Fitting a minibinder to a MerR family regulator

A surface that mixes oily side chains with charged ones sets a binder two tasks. It has to cover the hydrophobic groups, and it has to offer partners to any polar groups it cuts off from water. A largely helical site on a MerR family transcriptional regulator from Limosilactobacillus poses this problem to an 80-residue minibinder.

The target sequence is: MSAERGSLFKKMVEENSLRISLKELSTASGVSGRQLRYWEEKGFIKSEQSQAGKAHKYTLQTMFKVISIKDLLDQGYTLAKATEIIGQHQHVRHAIRQFVRDNLLKIQEDNDGVQMNIGQLTDHPEYDVEVQITTSQENVNLRLVPHRQRKSEKNGHKN

The starting binder is: MKLSPIFFFYIFYILMELALFKLIENGGGGSEEAVEKVAEETEEEFKEIAKDNDPDRVKRLGKNLKPVVKILYKYFKKKQ

Predicted structure:
């Protein structure tokens, strides 16, 4: 049960299979559907045709991008500048999303606190970084541990 | 300590992933009451993490949490 639920969630996120309507995107972001269509027309966001091919659908990634753009607009940025700022941090945002997705279901708890393996070091791929957060000390400790083979192991960086 | 404006997006994103995990762990989110509780807990956690930073921005971004949680729950419910 729990392993199957974790597998389904991970599959949905990894395959980028979540698609939402324009109305759902508008509700989640507080940006009107008219503005969202304008943003799409100008190339600030993208949509996908659904299997039905009639309505524009949006990814989860696009939903978070729209929320971020709206927040910057509320701070006084122009749409063009807000989009530029968000684009400059796209690789960091992708890395954080992947980090959370890969590690949220691997959190292990023991008598002293919480452990999680947060992945390989780029320059030393024979090692993973293990994070330990101890309950008694409230400290975050980092360790290098030997890398163990995984099904999603990659041969390099994505850019 | 003040957080960079851009790091609010990353905190918000992390909290959304954690909210979805809580909904999945609680047996698929069950009731509307369970979704409301998760959304409220997530908003409180966001406020706590960002409490020493731009209060108006925290309030504005906090308003996005509940509708996003509801959309994620709707998608998860369809898959069951």
């Amino acid at each position: 049960m729990s392993a199957e639920r974790g597998s389904l969630f991970k599959k949905m996120v990894e395959e980028n299979s979540l698609r939402i309507s324009l109305k759902e995107l508008s509700t989640a972001s507080g940006v009107s559907g008219r503005q969202l269509r304008y943003w799409e027309e100008k190339g600030f966001i993208k949509s996908e045709q659904s299997q039905a091919g009639k309505a524009h659908k949006y990814t989860l990634q696009t939903m978070f991008k729209v929320i971020s753009i709206k927040d910057l607009l509320d701070q006084g940025y122009t749409l063009a500048k807000a989009t530029e700022i968000i684009g400059q941090h796209q690789h960091v945002r992708h890395a954080i999303r992947q980090f959370v997705r890969d590690n949220l279901l691997k959190i292990q708890e023991d008598n002293d606190g919480v452990q999680m393996n947060i992945g390989q070091l780029t320059d030393h791929p024979e090692y993973d970084v293990e994070v330990q957060i101890t309950t008694s000390q409230e400290n975050v400790n980092l360790r290098l541990v030997p890398h163990r083979q995984r099904k999603s192991e990659k041969n390099g960086h994505k850019n | 300590m003040k957080l960079s404006p851009i790091f609010f997006f990353y905190i918000f994103y992390i909290l959304m992933e954690l909210a979805l995990f809580k909904l999945i762990e609680n047996g698929g989110g069950g009731s509307e009451e369970a979704v409301e509780k998760v959304a409220e807990e997530t908003e409180e956690e966001f406020k706590e993490i960002a409490k020493d930073n731009d209060p108006d921005r925290v309030k504005r971004l906090g308003k996005n949490l509940k509708p996003v949680v509801k959309i994620l729950y709707k998608y998860f419910k369809k898959k069951q």

All structures and outcomes here are computed predictions, and real binding may differ.

The binder starts with its first and third helices against the target. Each variant is compared with the parent, the best design so far. Target residues are always labelled as such, and all others belong to the binder.

The first variant changes Ile6 to Met, Asn64 to Ser, Ile71 to Val and Tyr75 to Asn, and predicted affinity is about the same. Ser64 loses a hydrogen bond to the backbone of target Ala28, while Asn75 gains one to target Glu24. Such trades may cancel out, and the starting design remains the parent.

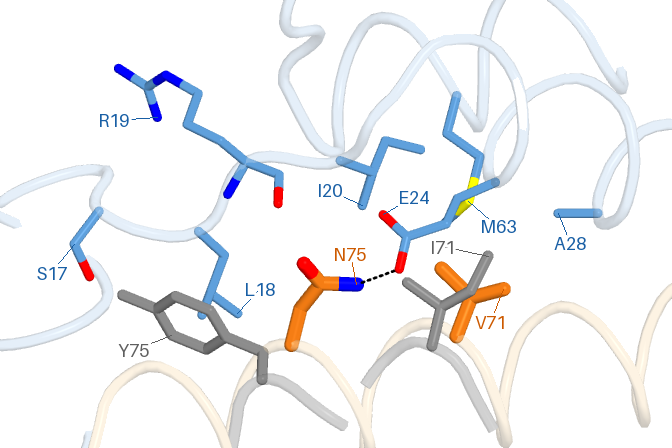
Tyr75 to Asn and Ile71 to Val near target Leu18, Ile20 and Glu24, with old side chains gray, new ones orange and target residues blue. These views use one predicted model apiece and draw its polar contacts as dashes; the discussion ignores those that don't recur across predictions.

With Phe9 to Tyr, Gly27 to Asn and Leu72 to Ile, the design underperforms in silico. In the parent, Phe9 lies against target Ser68, Asp71, Leu72 and Ile86, and the binder's Leu72 meets target Leu60. An added hydroxyl or altered branching could disturb these fits, but the variant cannot be placed reliably enough to tell.

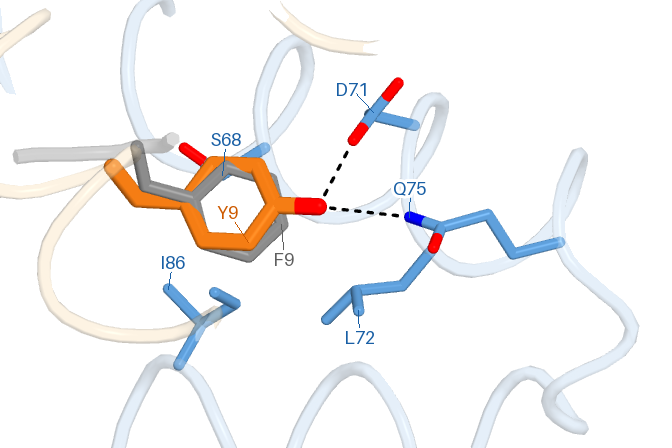
Phe9 to Tyr among target Ser68, Asp71, Leu72 and Ile86.

Changing Phe12 to Tyr and Arg57 to Tyr decreases predicted affinity sharply. The parent's Phe12 rests on target Phe64 and Ile67, and Arg57 forms a salt bridge with target Asp71. No dependable complex emerges, though tyrosine would add polarity to the first contact and remove the positive charge from the second.

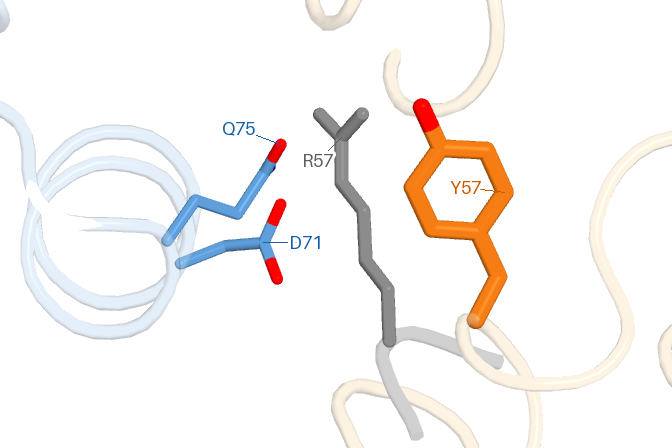
Arg57 to Tyr beside target Asp71 and Gln75.

The combination of Ile6 to Leu, Glu17 to Lys, Gly27 to Arg and Leu61 to Tyr is inferior by the score. Glu17 originally touches target Val100, with target Arg97 nearby. Repulsion between lysine and that arginine is plausible, but the new binding geometry is uncertain.

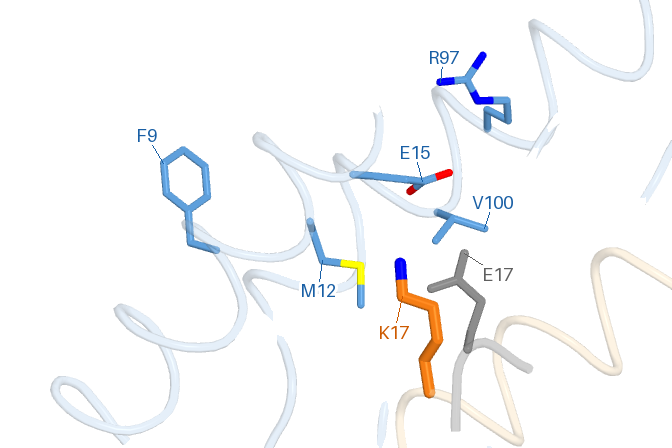
Glu17 to Lys near target Glu15, Arg97 and Val100.

Pairing Arg57 to Asn with Tyr75 to Phe gives a variant that underperforms badly in silico, with no trustworthy placement. Asparagine is too short and neutral to reproduce the salt bridge to target Asp71. The ring at position 75, which lay against target Leu18, also loses its hydroxyl.

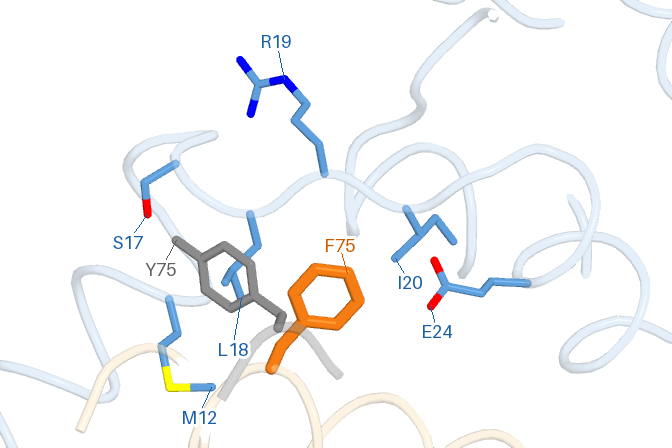
Tyr75 to Phe near target Leu18, Ile20 and Glu24.

After Phe9 to Trp, Gly27 to Leu, Arg57 to Asn and Arg60 to Ser, predicted affinity decreases steeply. The two arginines had paired with target Asp71 and Asp74. Leaving that acidic patch without its partners is a likely cost, although the new contacts cannot be resolved.

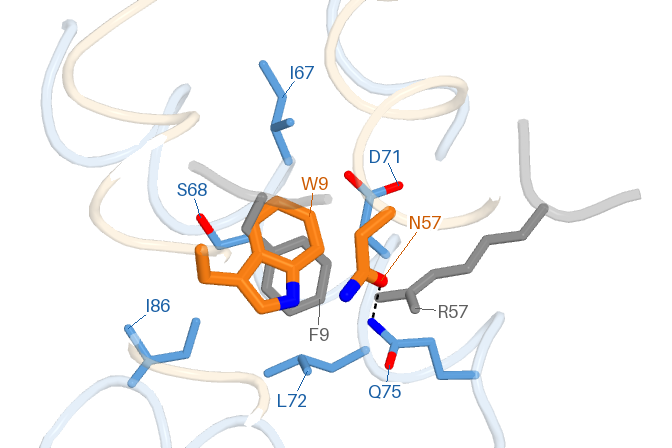
Phe9 to Trp and Arg57 to Asn around target Asp71, Leu72 and Gln75.

A variant carrying Ile14 to Met, Arg57 to Ser, Leu61 to Asn and Pro67 to Tyr is inferior by the score, and its position on the target is unclear. It again removes the charge at 57, and it puts a large ring where compact proline met target Thr27 and Ala28. Either could contribute.

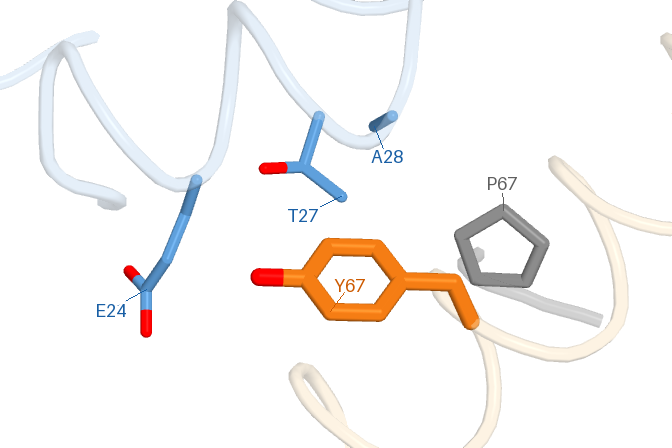
Pro67 to Tyr beside target Glu24, Thr27 and Ala28.

With Phe7 to Glu and Phe9 to Leu, predicted affinity increases, and this variant becomes the parent. Leu9 keeps contact with target Ser68 and Asp71, while position 7 has no consistent partner before or after. Nearby, Tyr13 moves its hydrogen bond from target Arg97 to target Ser68, and Tyr10 gains one to target His89. The smaller leucine may let the helix settle differently, though its effect is not separated from that of Glu7.

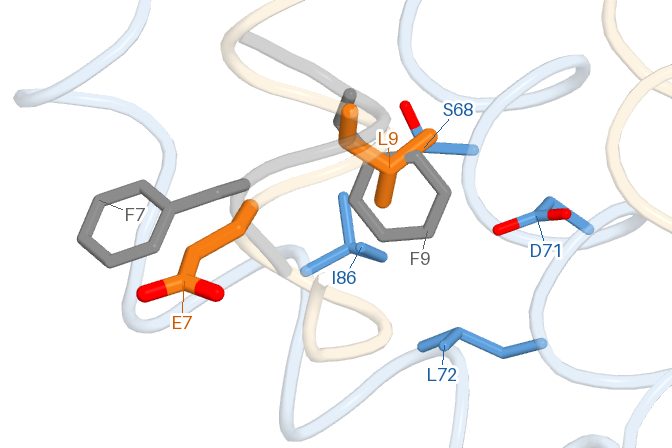
Phe9 to Leu and Phe7 to Glu with target Ser68, Asp71, Leu72 and Ile86.

Taking Glu17 to Phe, Lys74 to Leu and Tyr75 to Phe leaves the design far inferior by the score. In this parent, Glu17 forms a salt bridge with target Arg97 and Lys74 with target Glu24, while Tyr75 hydrogen bonds to target Glu24 and the backbone of target Arg19. These links all disappear and the binder shifts. New packing of Phe17 against target Phe64 apparently cannot compensate.

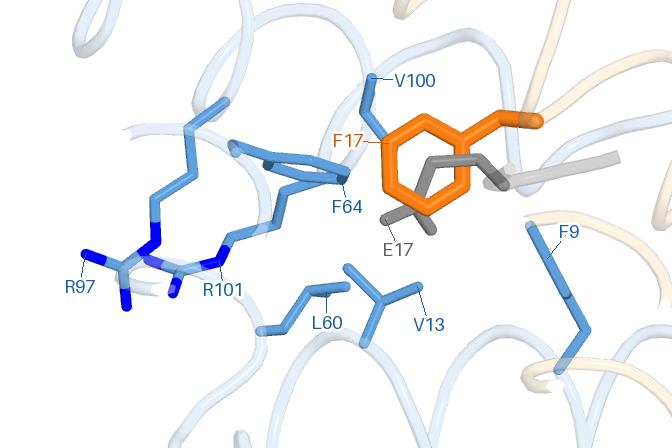
Glu17 to Phe near target Phe64, Arg97 and Val100.

Together, Ile6 to Glu, Phe21 to Met, Arg60 to Ser and Phe76 to Arg decrease predicted affinity greatly. Ser60 gives up the salt bridge to target Asp74, and position 76 loses touch with target Lys11. Glu6 and Met21 still meet target His89 and Leu104, respectively, though perhaps less favorably.

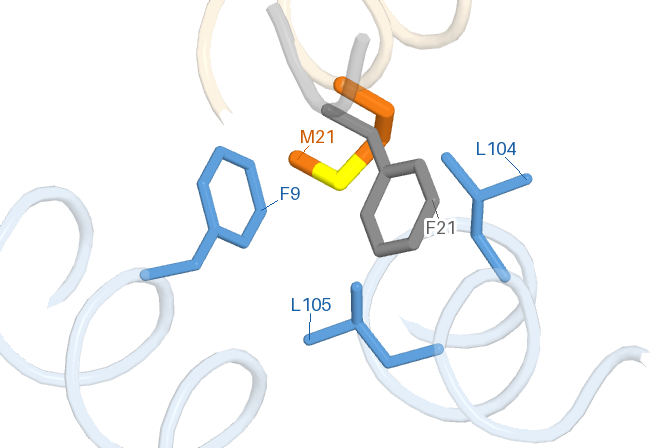
Phe21 to Met beside target Phe9, Leu104 and Leu105.

The variant with Leu3 to Phe, Tyr13 to Gln, Leu72 to Met and Tyr75 to Asn outperforms the parent in silico and replaces it. The binder shifts, Phe3 reaches target Leu144, and flexible Met72 spans target Leu60 and Met63. Gln13 stays against target Phe64, and Asn75 retains a hydrogen bond to target Glu24. Broader hydrophobic contact with this polar link preserved may explain the gain.

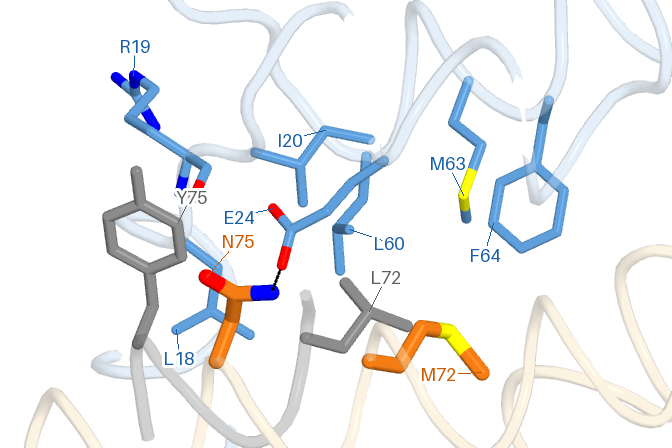
Tyr75 to Asn and Leu72 to Met near target Glu24, Leu60 and Met63.

Substituting Phe12 to Glu, Ile49 to Met and Ile71 to Phe makes the design underperform by a wide margin in silico. Glu12 leaves target Phe64 and only grazes target Ile67, as might be expected of a charge facing an oily patch. In the shifted complex, position 49 also loses target Leu142, and position 71 loses target Ile20.

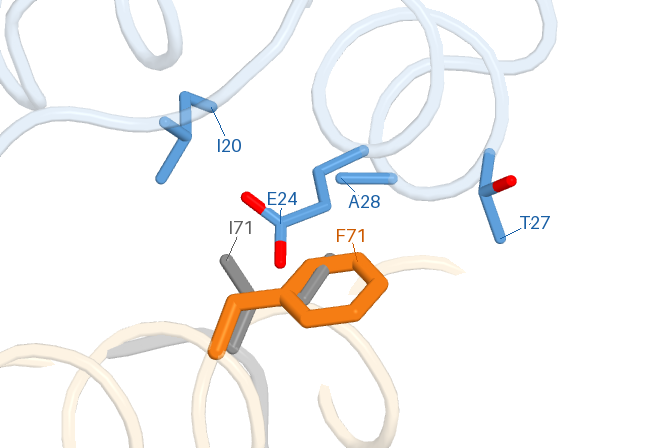
Ile71 to Phe among target Ile20, Glu24, Thr27 and Ala28.

The combination of Met1 to His, Pro5 to Asp and Leu20 to Phe is superior by the score and becomes the parent. Where proline only brushed the surface, Asp5 rests on target Leu72 and hydrogen bonds to target Tyr77. The larger Phe20 keeps contact with target Glu15 and adds target Leu18. These gains seem to outweigh position 1 letting go of target Leu144.

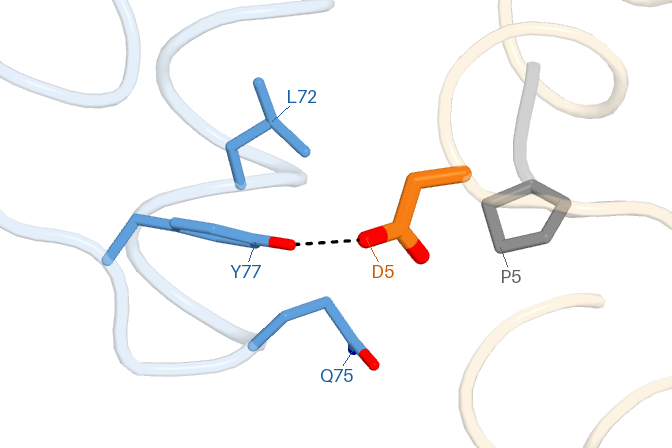
Pro5 to Asp beside target Leu72, Gln75 and Tyr77.

With Leu9 to Arg, Glu41 to His, Ile49 to Leu and Asn64 to Asp, predicted affinity decreases sharply, and no reliable arrangement is found. Arginine may be hard to accommodate where leucine met target Leu72. Aspartate also lacks the amide that Asn64 probably uses to bond with the backbone of target Ala28.

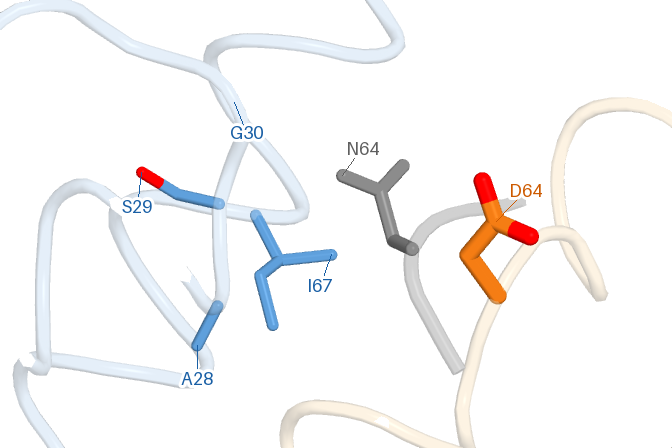
Asn64 to Asp near target Ala28, Ser29, Gly30 and Ile67.

Changing Phe76 to Tyr and Lys79 to Tyr yields a variant that underperforms in silico. Tyr79 still lies against target Leu18, but Tyr76 scarcely reaches it. The binder moves, and Phe20 and Phe21 lose contact with target Glu15, suggesting that changes on the third helix can unsettle the first.

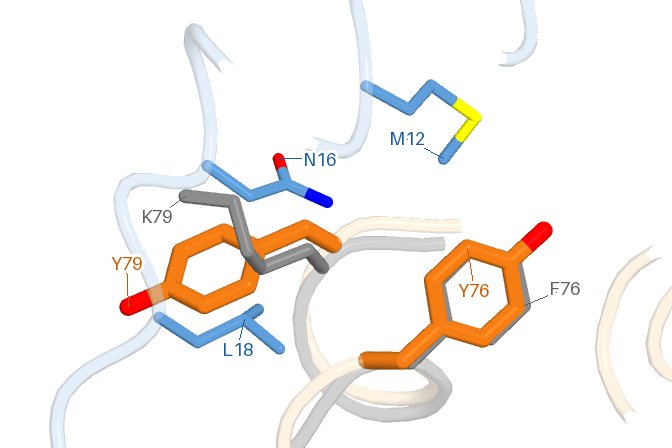
Lys79 to Tyr and Phe76 to Tyr near target Met12, Asn16 and Leu18, with the old binder overlaid on the new pose.

A variant with Glu7 to Pro, Phe21 to Leu and Asn64 to Gln is about level by the score, so the parent stays. Pro7 removes a negative charge close to target Asp123. That relief may offset the loss of Phe21's packing against target Lys11 and Glu15 and of Asn64's hydrogen bond.

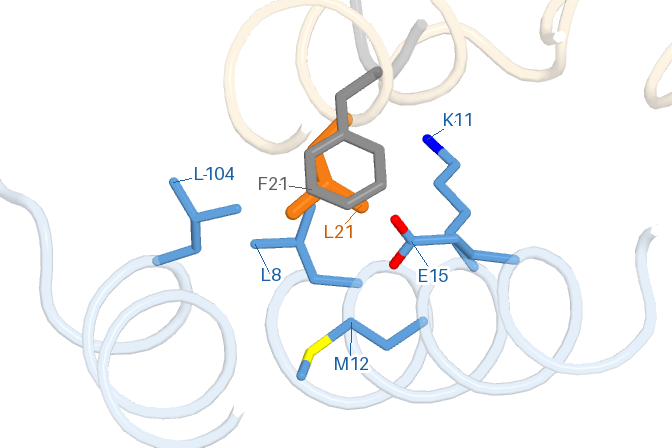
Phe21 to Leu near target Lys11, Met12 and Glu15.

Pairing Arg57 to Val with Phe76 to Leu decreases predicted affinity. Val57 makes no lasting contact, and Leu76 only skims target Leu18. Arg60 takes over the salt bridge to target Asp71 but abandons target Asp74, which suggests that one arginine cannot serve both acids here.

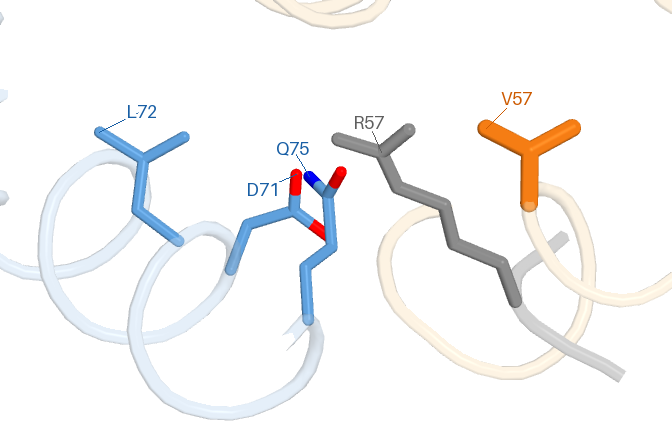
Arg57 to Val beside target Asp71, Leu72 and Gln75.

After His1 to Gln, Leu9 to Trp, Leu15 to Ile and Glu45 to Gln, the design roughly matches the parent in silico and is not kept. The binder shifts, and Trp9 reaches target Ile85 and Ile86 and hydrogen bonds to target Asp71, while positions 15 and 45 lose target Leu142. A large ring can evidently fit at position 9 in this background.

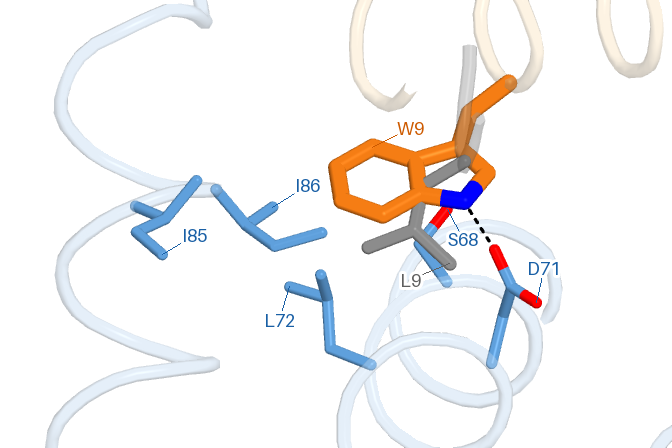
Leu9 to Trp among target Ser68, Asp71, Leu72, Ile85 and Ile86.

The best design is far superior to the start by the score. It carries Phe7 to Glu and Phe9 to Leu; then Leu3 to Phe, Tyr13 to Gln, Leu72 to Met and Tyr75 to Asn; and then Met1 to His, Pro5 to Asp and Leu20 to Phe.

Its sequence is: HKFSDIEFLYIFQILMELAFFKLIENGGGGSEEAVEKVAEETEEEFKEIAKDNDPDRVKRLGKNLKPVVKIMYKNFKKKQ

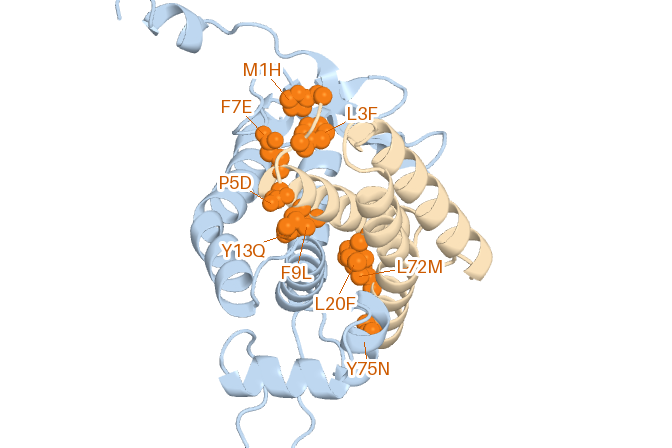
The final complex, with the target pale blue, the binder pale orange and side chains that differ from the start as orange spheres.

Because substitutions always come in groups, lessons about single positions are inferences. The predictions favor hydrophobic side chains through the middle of the interface: Leu9 against target Leu72, Phe12 and Met16 over target Ile67 and Phe64, and Val68, Ile71 and Met72 across target Ala28, Ile20, Leu60 and Met63. Phe20 and Phe76 cover target Leu18, while Tyr10 lies on target Val92 and Arg93.

Around that packing, the predictions favor matched polar partners. Arg57 facing target Asp71 has the most support, since every variant replacing it falls behind. Arg60 pairs with target Asp74, Glu17 with target Arg97 and Asp5 with target Tyr77, and position 75 suits a side chain able to hydrogen bond with target Glu24. Positions 21 and 64 appear to allow some variation. The predictions weigh against stripping away the salt bridges, putting phenylalanine at 75, or placing a charge at 9 or 12.